An arginine on one of the target's helices gave this site its character. Its charged group sat directly beside a phenylalanine, so a binder met polar and greasy surfaces side by side. The target was a sigma-70 family RNA polymerase sigma factor from Fulvivirgaceae bacterium BMA12, possibly a single domain of it, and the binder was a 77-residue minibinder. All structures and binding outcomes here came from computation, and none was measured.

Target sequence: MTLNVTHNKYTGKVLDKFTSSQELWDAFKLGSKEAYAKIYEEHLDALYDYGMHILNNPGFIEDCIHDLYVGLWKNKENLGNPESVKGYLLTSMRRIIFRKVKKERKYTSLPDNSFMPEGLPEIGGEDNLTKNSINTGNQLRLKRALTALTKRQREAIYLRFYHNLDSAEVASVMSISLEGVYNHISKGVGRLKDLLKHSTVAIFAIIHHLI

Starting binder sequence: MTLEEAKEIMQEAYDFFEANSKNMTKEEIKAFAEGFNLKAFELLLDGGDSMSDEEMKELLREVDELLRKIQKAERAK

Modelled complex:
């Protein structure tokens, strides 16, 4: 692959805005502000959605994203070539979130359980009920099923199926073994099946709440 | 549904992708990968009476291999 190629015989590539994620990443590492902005644009929604799943605090998550991108720019000369830019960015985001939460807990009087809030939205809040196709019993089963998952089971399922990472990428993001990811997903799915067995509508509700 | 039935469904979806991927845009491949993953999730949930924990993990390994190929094609676009 040629080095950063913004010369005239490759004007079509510049006008086409980079033809692959590897070319985009390479250009960014060489100092291209256009590539940097494109990486930001392509991944902002995924980083925000992931962050909000971990900690439902928009301003905090926006600060984390800001810190992530500032750090990327400042350290671009020392960055490697990840197989998945998305996986790399989610790993970095997770690390930044946990580091900032730990720092804030050190300087504040937080209750024992306030370190990481539940990653899933509250089920059964006002006006978030599905209309005529789900009754109160199905909602309670769904809420019980989701709360029966551990935080790691929920996170593994979310990264794997909402963010569409393969299991090796999930393992990297969560800093656990590949076999650990398979165990979290299978056990989490198993619990969902046990609690939601008789309802196709519950499957759609699970997918909706993971998105 | 059995493990083998689920594998066959996922392999057929992949074979469709393989046959059409050269004519797909990056955005179309991304959407296909997302649908491929959602189908895998549906099969895991629907297969609960028929698949053990170890069989679900084997399906996940098979799907991972196929998904990796789809995502590699997306990144090359």
């Amino acid at each position: 692959m040629t080095l950063n190629v913004t010369h005239n015989k490759y004007t079509g590539k510049v006008l086409d805005k980079f033809t692959s994620s590897q070319e985009l990443w390479d250009a960014f590492k060489l100092g291209s502000k256009e590539a940097y902005a494109k990486i930001y644009e392509e991944h902002l929604d995924a980083l925000y959605d992931y962050g909000m799943h971990i900690l439902n605090n928009p301003g905090f998550i926006e600060d984390c994203i800001h810190d992530l991108y500032v750090g990327l720019w400042k350290n671009k000369e020392n960055l490697g070539n990840p197989e998945s830019v998305k996986g790399y960015l989610l790993t970095s985001m997770r690390r930044i979130i946990f580091r900032k939460v730990k720092k804030e807990r050190k300087y504040t009087s937080l209750p024992d359980n306030s370190f990481m809030p539940e990653g899933l939205p509250e089920i059964g809040g006002e006006d978030n009920l599905t209309k005529n196709s789900i009754n109160t019993g199905n909602q309670l089963r769904l809420k019980r099923a989701l709360t029966a998952l551990t935080k790691r089971q929920r996170e593994a399922i979310y990264l794997r199926f909402y963010h569409n990472l393969d299991s090796a990428e999930v393992a990297s993001v969560m800093s656990i073994s590949l076999e650990g990811v398979y165990n979290h997903i299978s056990k989490g799915v198993g619990r969902l099946k046990d609690l939601l067995k008789h309802s196709t509508v519950a499957i759609f509700a699970i997918i909706h709440h993971l998105i | 549904m059995t493990l083998e039935e689920a594998k066959e469904i996922m392999q057929e979806a992949y074979d469709f992708f393989e046959a059409n991927s050269k004519n797909m845009t990056k955005e179309e491949i991304k959407a296909f990968a997302e649908g491929f993953n959602l189908k895998a999730f549906e099969l895991l949930l629907d297969g609960g009476d028929s698949m053990s924990d170890e069989e679900m993990k084997e399906l996940l390994r098979e799907v991972d291999e196929l998904l990796r190929k789809i995502q590699k094609a997306e990144r090359a676009k």

That pair was the target's Arg160 and Phe161. The binder's second helix laid Phe41 and Leu45 against hydrophobic residues near Phe161, while its third helix offered Asp64 to Arg160, and Lys57 and Arg61 to Glu179. Residues numbered above 77 always belong to the target, and lower numbers belong to the binder unless stated otherwise. Each design was compared with its parent, the best design up to that point.

## Design 1

The thing to know about N37E+L45I+R68H+Q71F is that it was predicted to weaken binding greatly. Asn37 had hydrogen-bonded to Arg160 and Asn164, and Glu37 traded those bonds for a salt bridge to Arg160. Ile45 reached Val189 and Lys193 but left Leu192, Phe71 lost glutamine's bond to the Asn164 backbone, and His68 remained peripheral. The new salt bridge apparently could not cover the losses.

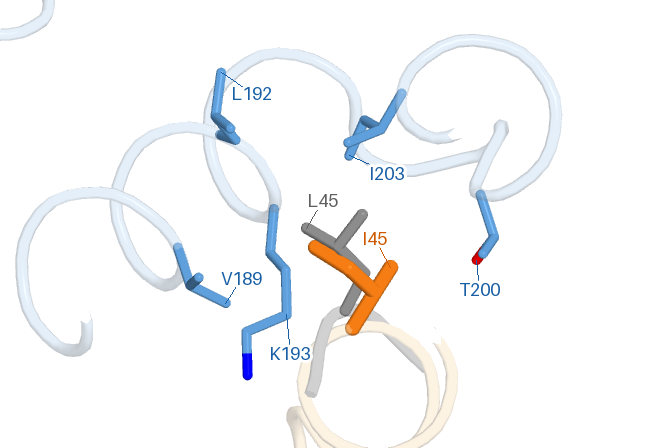
L45I near the target's Val189, Leu192 and Ile203, with the old side chain gray, the new one orange and target residues blue. Only one of the repeated predictions is pictured each time, with dashes for its possible hydrogen bonds; the text follows the consensus of the predictions, so the two can differ.

## Design 2

In silico, L44D+K57L+R61F+R68H lowered affinity sharply. The model could not place this binder reliably, so only the old contacts offered clues. Lys57 and Arg61 had both paired with Glu179, which leucine and phenylalanine cannot do, and Asp44 would have brought a charge near hydrophobic Phe161 and Val189.

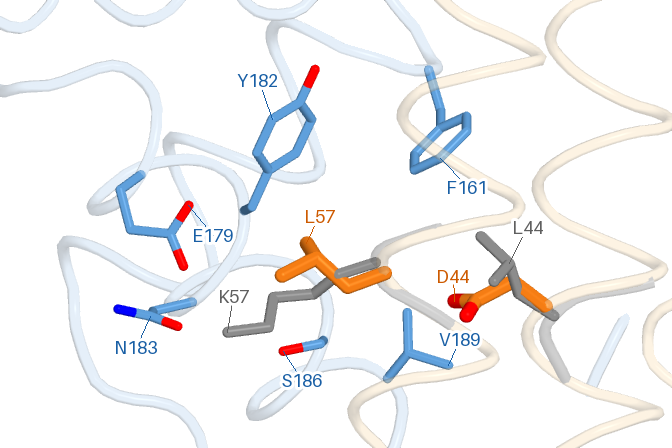
K57L and L44D, laid onto the parent's pose, with the target's Phe161, Glu179, Tyr182 and Val189.

## Design 3

For N37R+D53H+D64N+R75A, predicted affinity fell far below the parent's. The binder moved to another surface, around the target's Tyr40, Glu41, His66 and Asp67. Asn37 and Asp64 had both held Arg160, so adding a positive charge at 37 while removing the negative one at 64 plausibly spoiled the original fit. His53 also gave up aspartate's bond to Ser186.

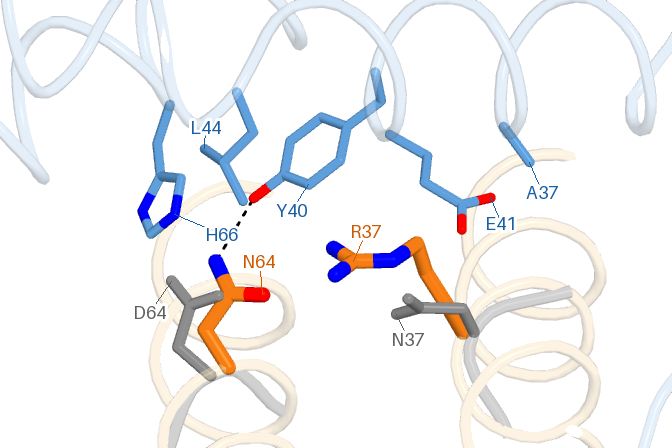
D64N and N37R, with the parent laid onto this design's pose, near the target's Tyr40, Glu41 and His66.

## Design 4

L38N retained about the parent's predicted affinity. Leu38 had rested against Ile207, whereas Asn38 only grazed Phe161. That hydrophobic contact seemed dispensable, and the starting binder remained the parent.

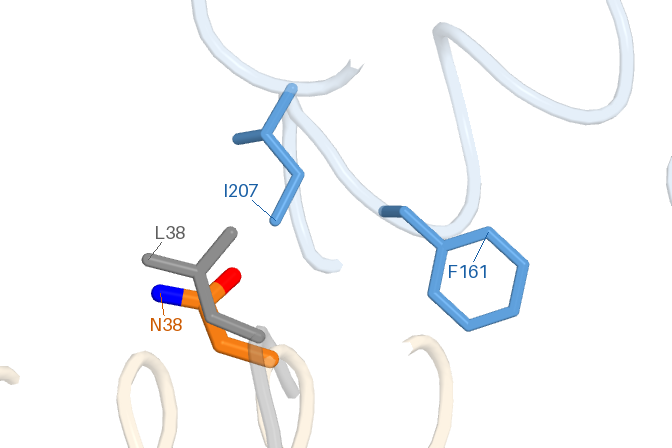
L38N beside the target's Phe161 and Ile207.

## Design 5

The computed verdict on Q71L was improved binding. Gln71, on the third helix, had hydrogen-bonded to the Asn164 backbone, while Leu71 merely brushed Asn164, Asp166 and Glu169. These contacts did not explain the gain, although leucine's liking for helices may have helped. Q71L was carried forward in the new parent.

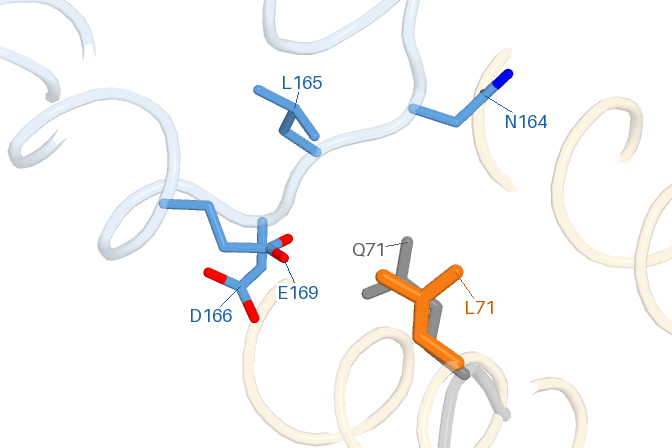
Q71L near the target's Asn164, Asp166 and Glu169.

## Design 6

When the binder took on L38N+M56S+V63I+R68I, its predicted engagement with the target was impaired. Met56 had lain against Ser186, which the short Ser56 hardly reached, and Asp53 lost its bond to that same serine. Ile68 touched Asp166 but could not keep the salt bridge that Arg68 made in this parent. L38N had been tolerated alone and Ile63 changed little, so positions 56 and 68 were the likelier causes.

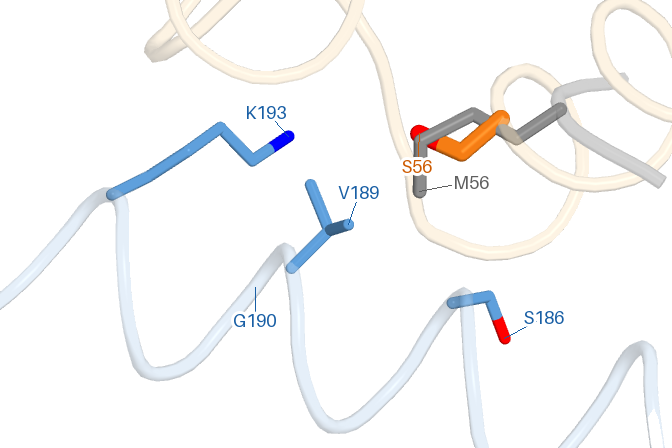
M56S near the target's Ser186, Val189 and Lys193.

## Design 7

The main point about K26E+L44F+L60F+R75A is that modelled binding became much weaker. Phe44 met Phe161, and Phe60 added Arg160 and Phe161 to leucine's partners, Tyr182 and Ile185. However, Asp53 and Met56 both let go of Ser186, and Ala75 lost arginine's bonds to the backbone of the target's Ser21 and Glu83. Glu26 stayed marginal. The larger rings may have crowded the interface despite touching more of it.

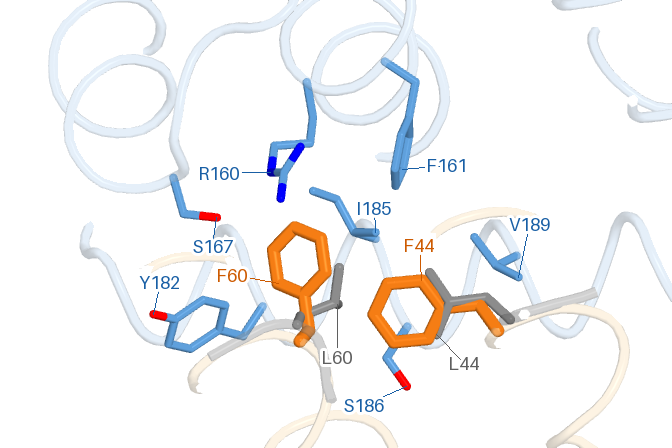
L60F and L44F among the target's Arg160, Phe161, Tyr182 and Ile185.

## Design 8

By calculation, L45T+D53P+L60A+R68Y cut affinity severely. No trustworthy binding arrangement emerged. Leu45 had covered Val189 and Ile203, and Leu60 had covered Tyr182 and Ile185, so smaller side chains probably left gaps under both helices. Proline could also have distorted the third helix, and tyrosine lacked the charge to pair with Asp166.

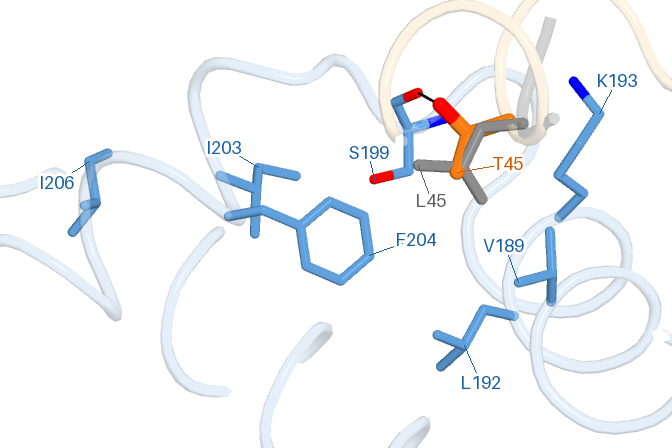
L45T near the target's Val189, Leu192 and Ile203.

## Design 9

With F41Y+L44Q+D64N+A76G came a steep decline in predicted affinity. The binder's placement was again uncertain. Phe41 had nestled among Ile157, Phe161, Val189, Ile206 and Ile207, surroundings poorly suited to a tyrosine hydroxyl. Gln44 added polarity nearby, and Asn64 removed the charge facing Arg160. Either kind of change could have been costly, while position 76 had made little contact.

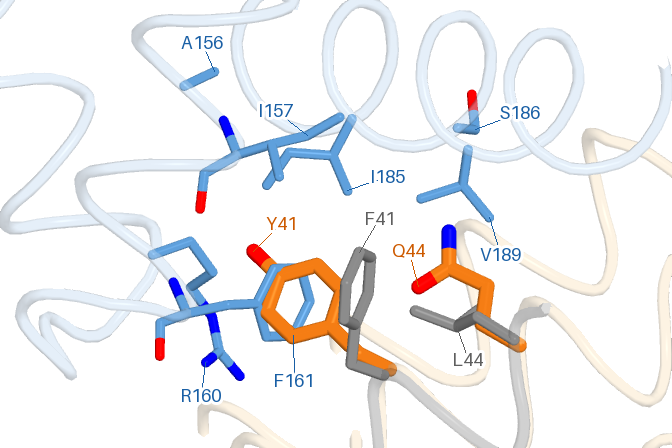
F41Y and L44Q, laid onto the parent's pose, with the target's Ile157, Phe161 and Val189.

## Design 10

F41Y+K57L+D64E+K77L left predicted affinity greatly diminished. The model found no dependable complex. Glu64 kept its charge, but its extra length may have upset aspartate's bonds to Arg160, Ser167 and Tyr182. Because Tyr41 was present again and Leu57 removed a partner of Glu179, that idea remained a guess.

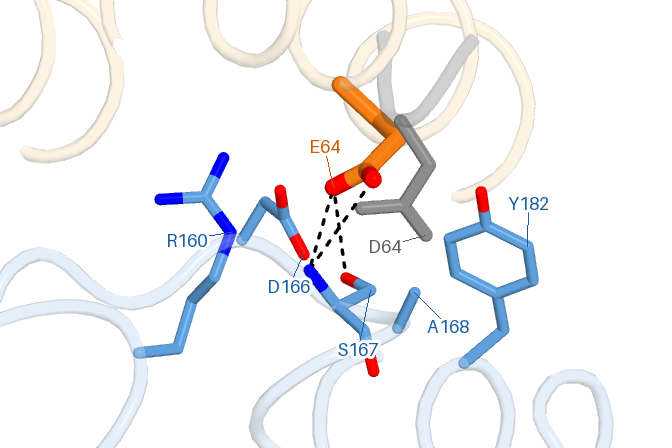
D64E beside the target's Arg160, Ser167 and Tyr182.

## Design 11

Binding with V63I was computed to hold steady. Valine and isoleucine alike only skimmed Arg160, so the extra carbon seemed to have little to act on. The Q71L design stayed the parent.

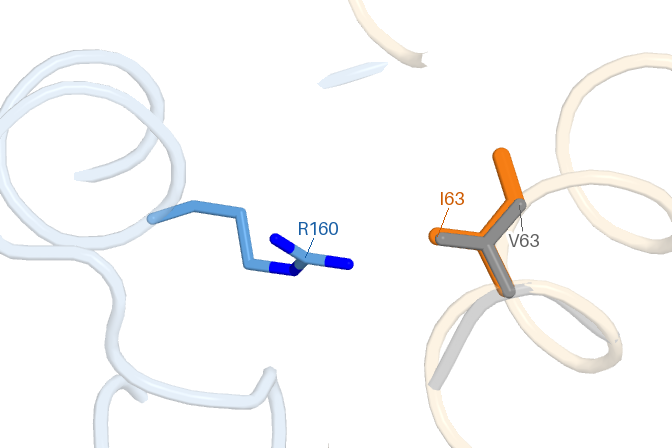
V63I beside the target's Arg160.

## Design 12

Adopting E55L+L71K+R75K+A76K was expected to impair binding. Lys71 bonded to the Asn164 backbone and formed a salt bridge with Glu169. Lys75 kept the bond to Glu83 but lost the backbone bond to the target's Ser21, and Asp53 switched its polar partner from Ser186 to Lys187. Neither Leu55 nor Lys76 made lasting contact. Exposed salt bridges compete with water, which may be why the new ones did not suffice.

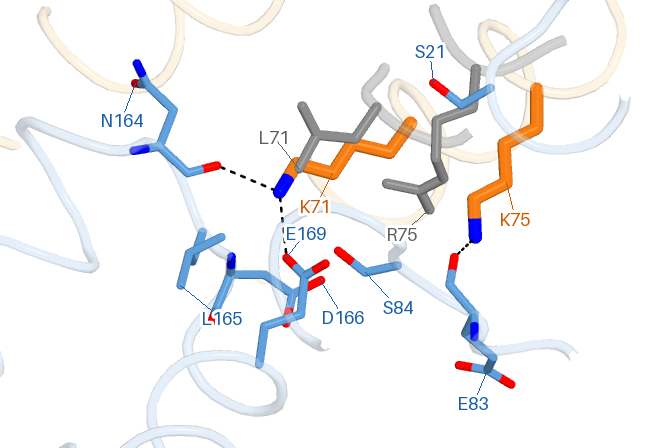
R75K and L71K near the target's Ser21, Glu83, Asn164 and Glu169.

## Design 13

What mattered about E42Q+R75K+A76L+K77F was that it weakened the predicted interaction. Gln42 lay against Ile203 as glutamate had, and the hydrophobic residues at 76 and 77 found almost nothing to cover. Lys75 again lacked the backbone bond to the target's Ser21. That shared loss made R75K a suspect, though it was never tested alone.

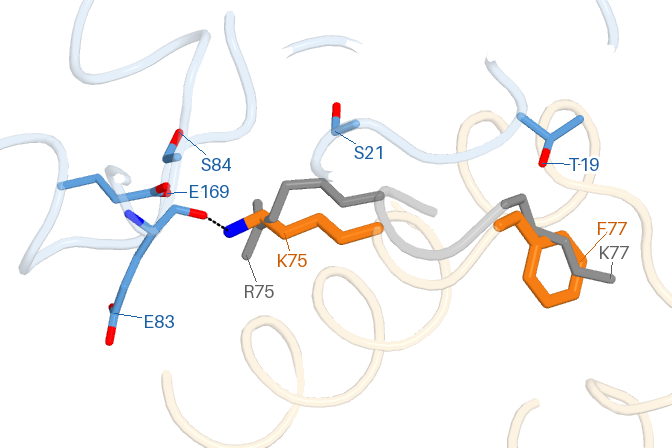
R75K and K77F near the target's Thr19, Ser21 and Glu83.

## Design 14

In the model, D53E did not appreciably alter affinity. Asp53 had hydrogen-bonded to Ser186, and the longer glutamate reached Lys187 for a salt bridge instead. The exchange appeared roughly even and was not kept.

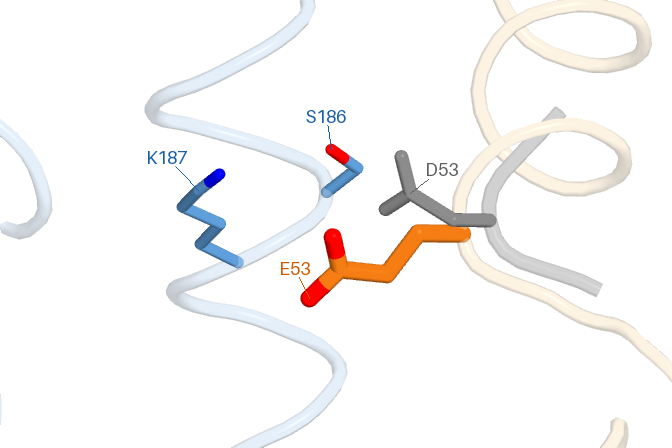
D53E with the target's Ser186 and Lys187.

## Design 15

Predicted affinity for E42R+L44N+G48V+R68N declined from the parent's. Val48 pressed against Val189, Gly190 and Lys193, where glycine had scarcely touched the target, while Phe41 lost Ile157 and Val189. The branched valine may have propped the second helix away from its seat. Meanwhile Arg42 shifted from Ile203 to Phe204, Asn44 made little contact, and Asn68 reduced the Asp166 salt bridge to a hydrogen bond.

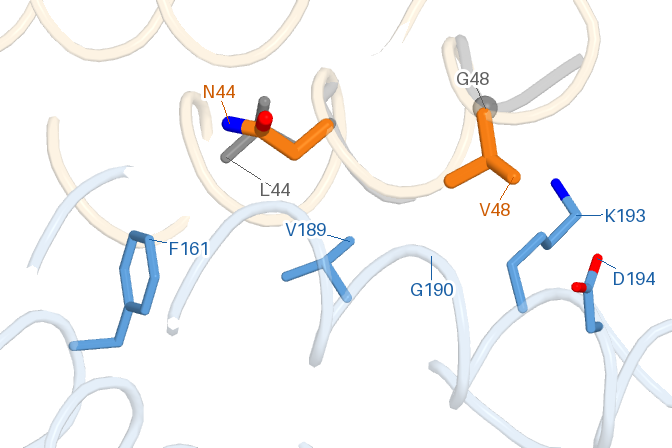
G48V and L44N near the target's Phe161, Val189, Gly190 and Lys193.

## Design 16

G48S+D53S+R75F+A76E kept computed affinity near the parent's. Ser48 settled against Lys193, Ser53 lost the Ser186 bond, and Glu76 stayed marginal. Phe75 gave up the Glu83 bond but preserved the backbone bond to the target's Ser21, laying its ring on the target's Ser21, Gln22 and Val85. Gains and losses may have cancelled, and the parent was unchanged.

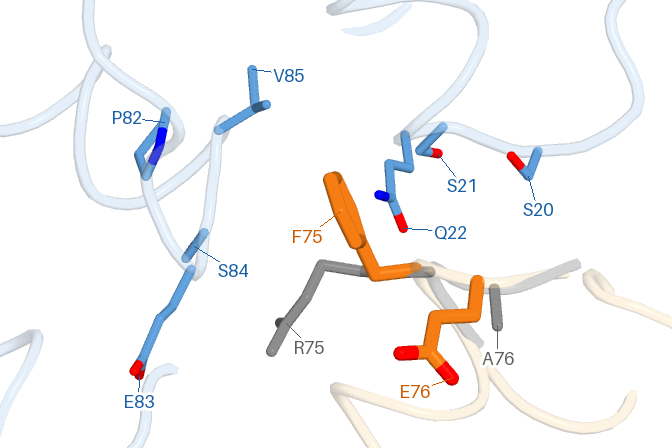
R75F and A76E near the target's Ser20, Ser21, Gln22 and Val85.

## Design 17

The verdict on A33I+E34Q+L38N+G48A was an improvement in predicted binding. Ile33 reached Asn164 more fully than alanine had. Gln34, whose amide can donate hydrogen bonds as glutamate cannot, bonded to Asn164 and the Phe161 backbone. Asn38 kept contact with Ile207, and Ala48 joined Leu45 and Asp49 against Lys193. The gain came despite losing the salt bridge between Arg68 and Asp166. No single replacement could be credited, and all four entered the new parent.

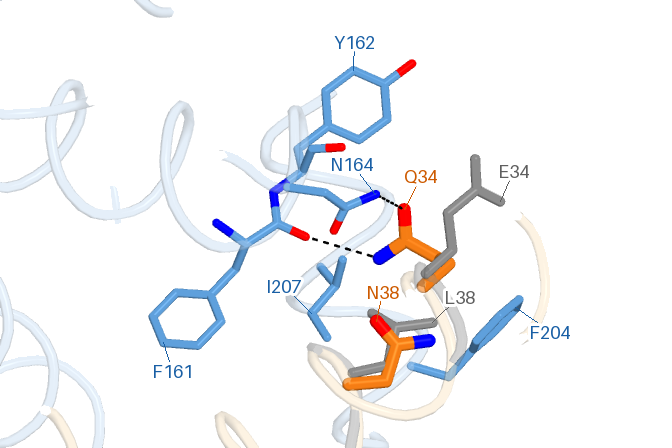
E34Q and L38N near the target's Phe161, Asn164 and Ile207.

## Design 18

When this parent took on V63I, its predicted engagement was preserved. Ile63 again only skirted Arg160, and Met56 lost contact with Ser186 at no evident cost. The replacement was not kept.

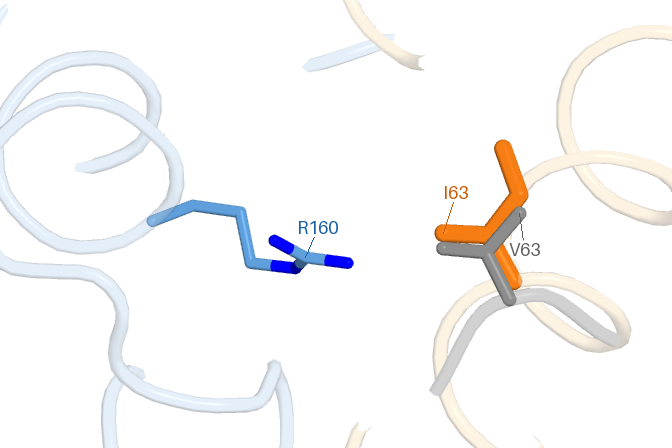
V63I next to the target's Arg160.

## The resulting binder

The best binder overall was design 17, carrying A33I+E34Q+L38N+G48A+Q71L. It was predicted to bind better than the starting binder, and its interface was modelled with confidence.

Final binder sequence: MTLEEAKEIMQEAYDFFEANSKNMTKEEIKAFIQGFNNKAFELLLDGADSMSDEEMKELLREVDELLRKILKAERAK

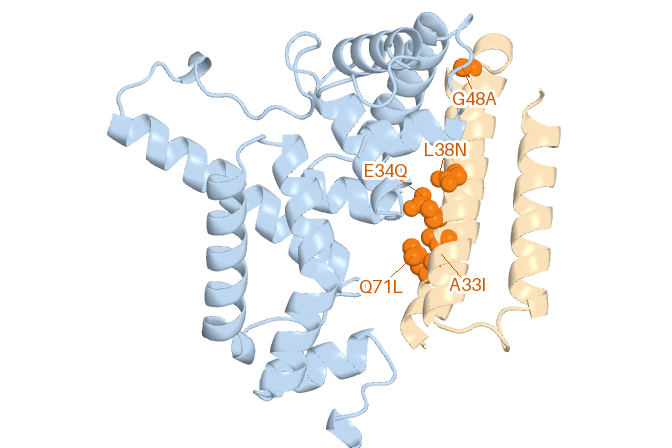
The final complex, with the target pale blue, the binder pale orange and side chains that differ from the start as orange spheres.

## What the predictions favored

On the second helix, the predictions favored a hydrophobic core: Phe41 among Ile157, Phe161, Val189, Ile206 and Ile207, flanked by Leu44 and Leu45. Neutral amides at 34 and 37 supplied hydrogen bonds around Arg160, Phe161 and Asn164, with Ile33 alongside. A small residue at 48 suited Lys193, since alanine and serine appeared in better or unchanged designs and valine in a poorer one.

On the third helix, they favored Asp64 facing Arg160, Ser167 and Tyr182, positive side chains at 57 and 61 for Glu179, and Leu60 against Tyr182 and Ile185. Leu71 was the only single replacement predicted to help. Position 75 fared best when its backbone bond to the target's Ser21 survived, with either arginine or phenylalanine. Positions 38, 53 and 63 tolerated the single replacements tried.

The predictions argued against adding polarity to the hydrophobic core, resizing Leu60, or disturbing the partners of Arg160 and Glu179. These warnings all came from combined replacements, so individual blame remained an inference. Extra salt bridges and larger rings did not by themselves signal better predicted binding.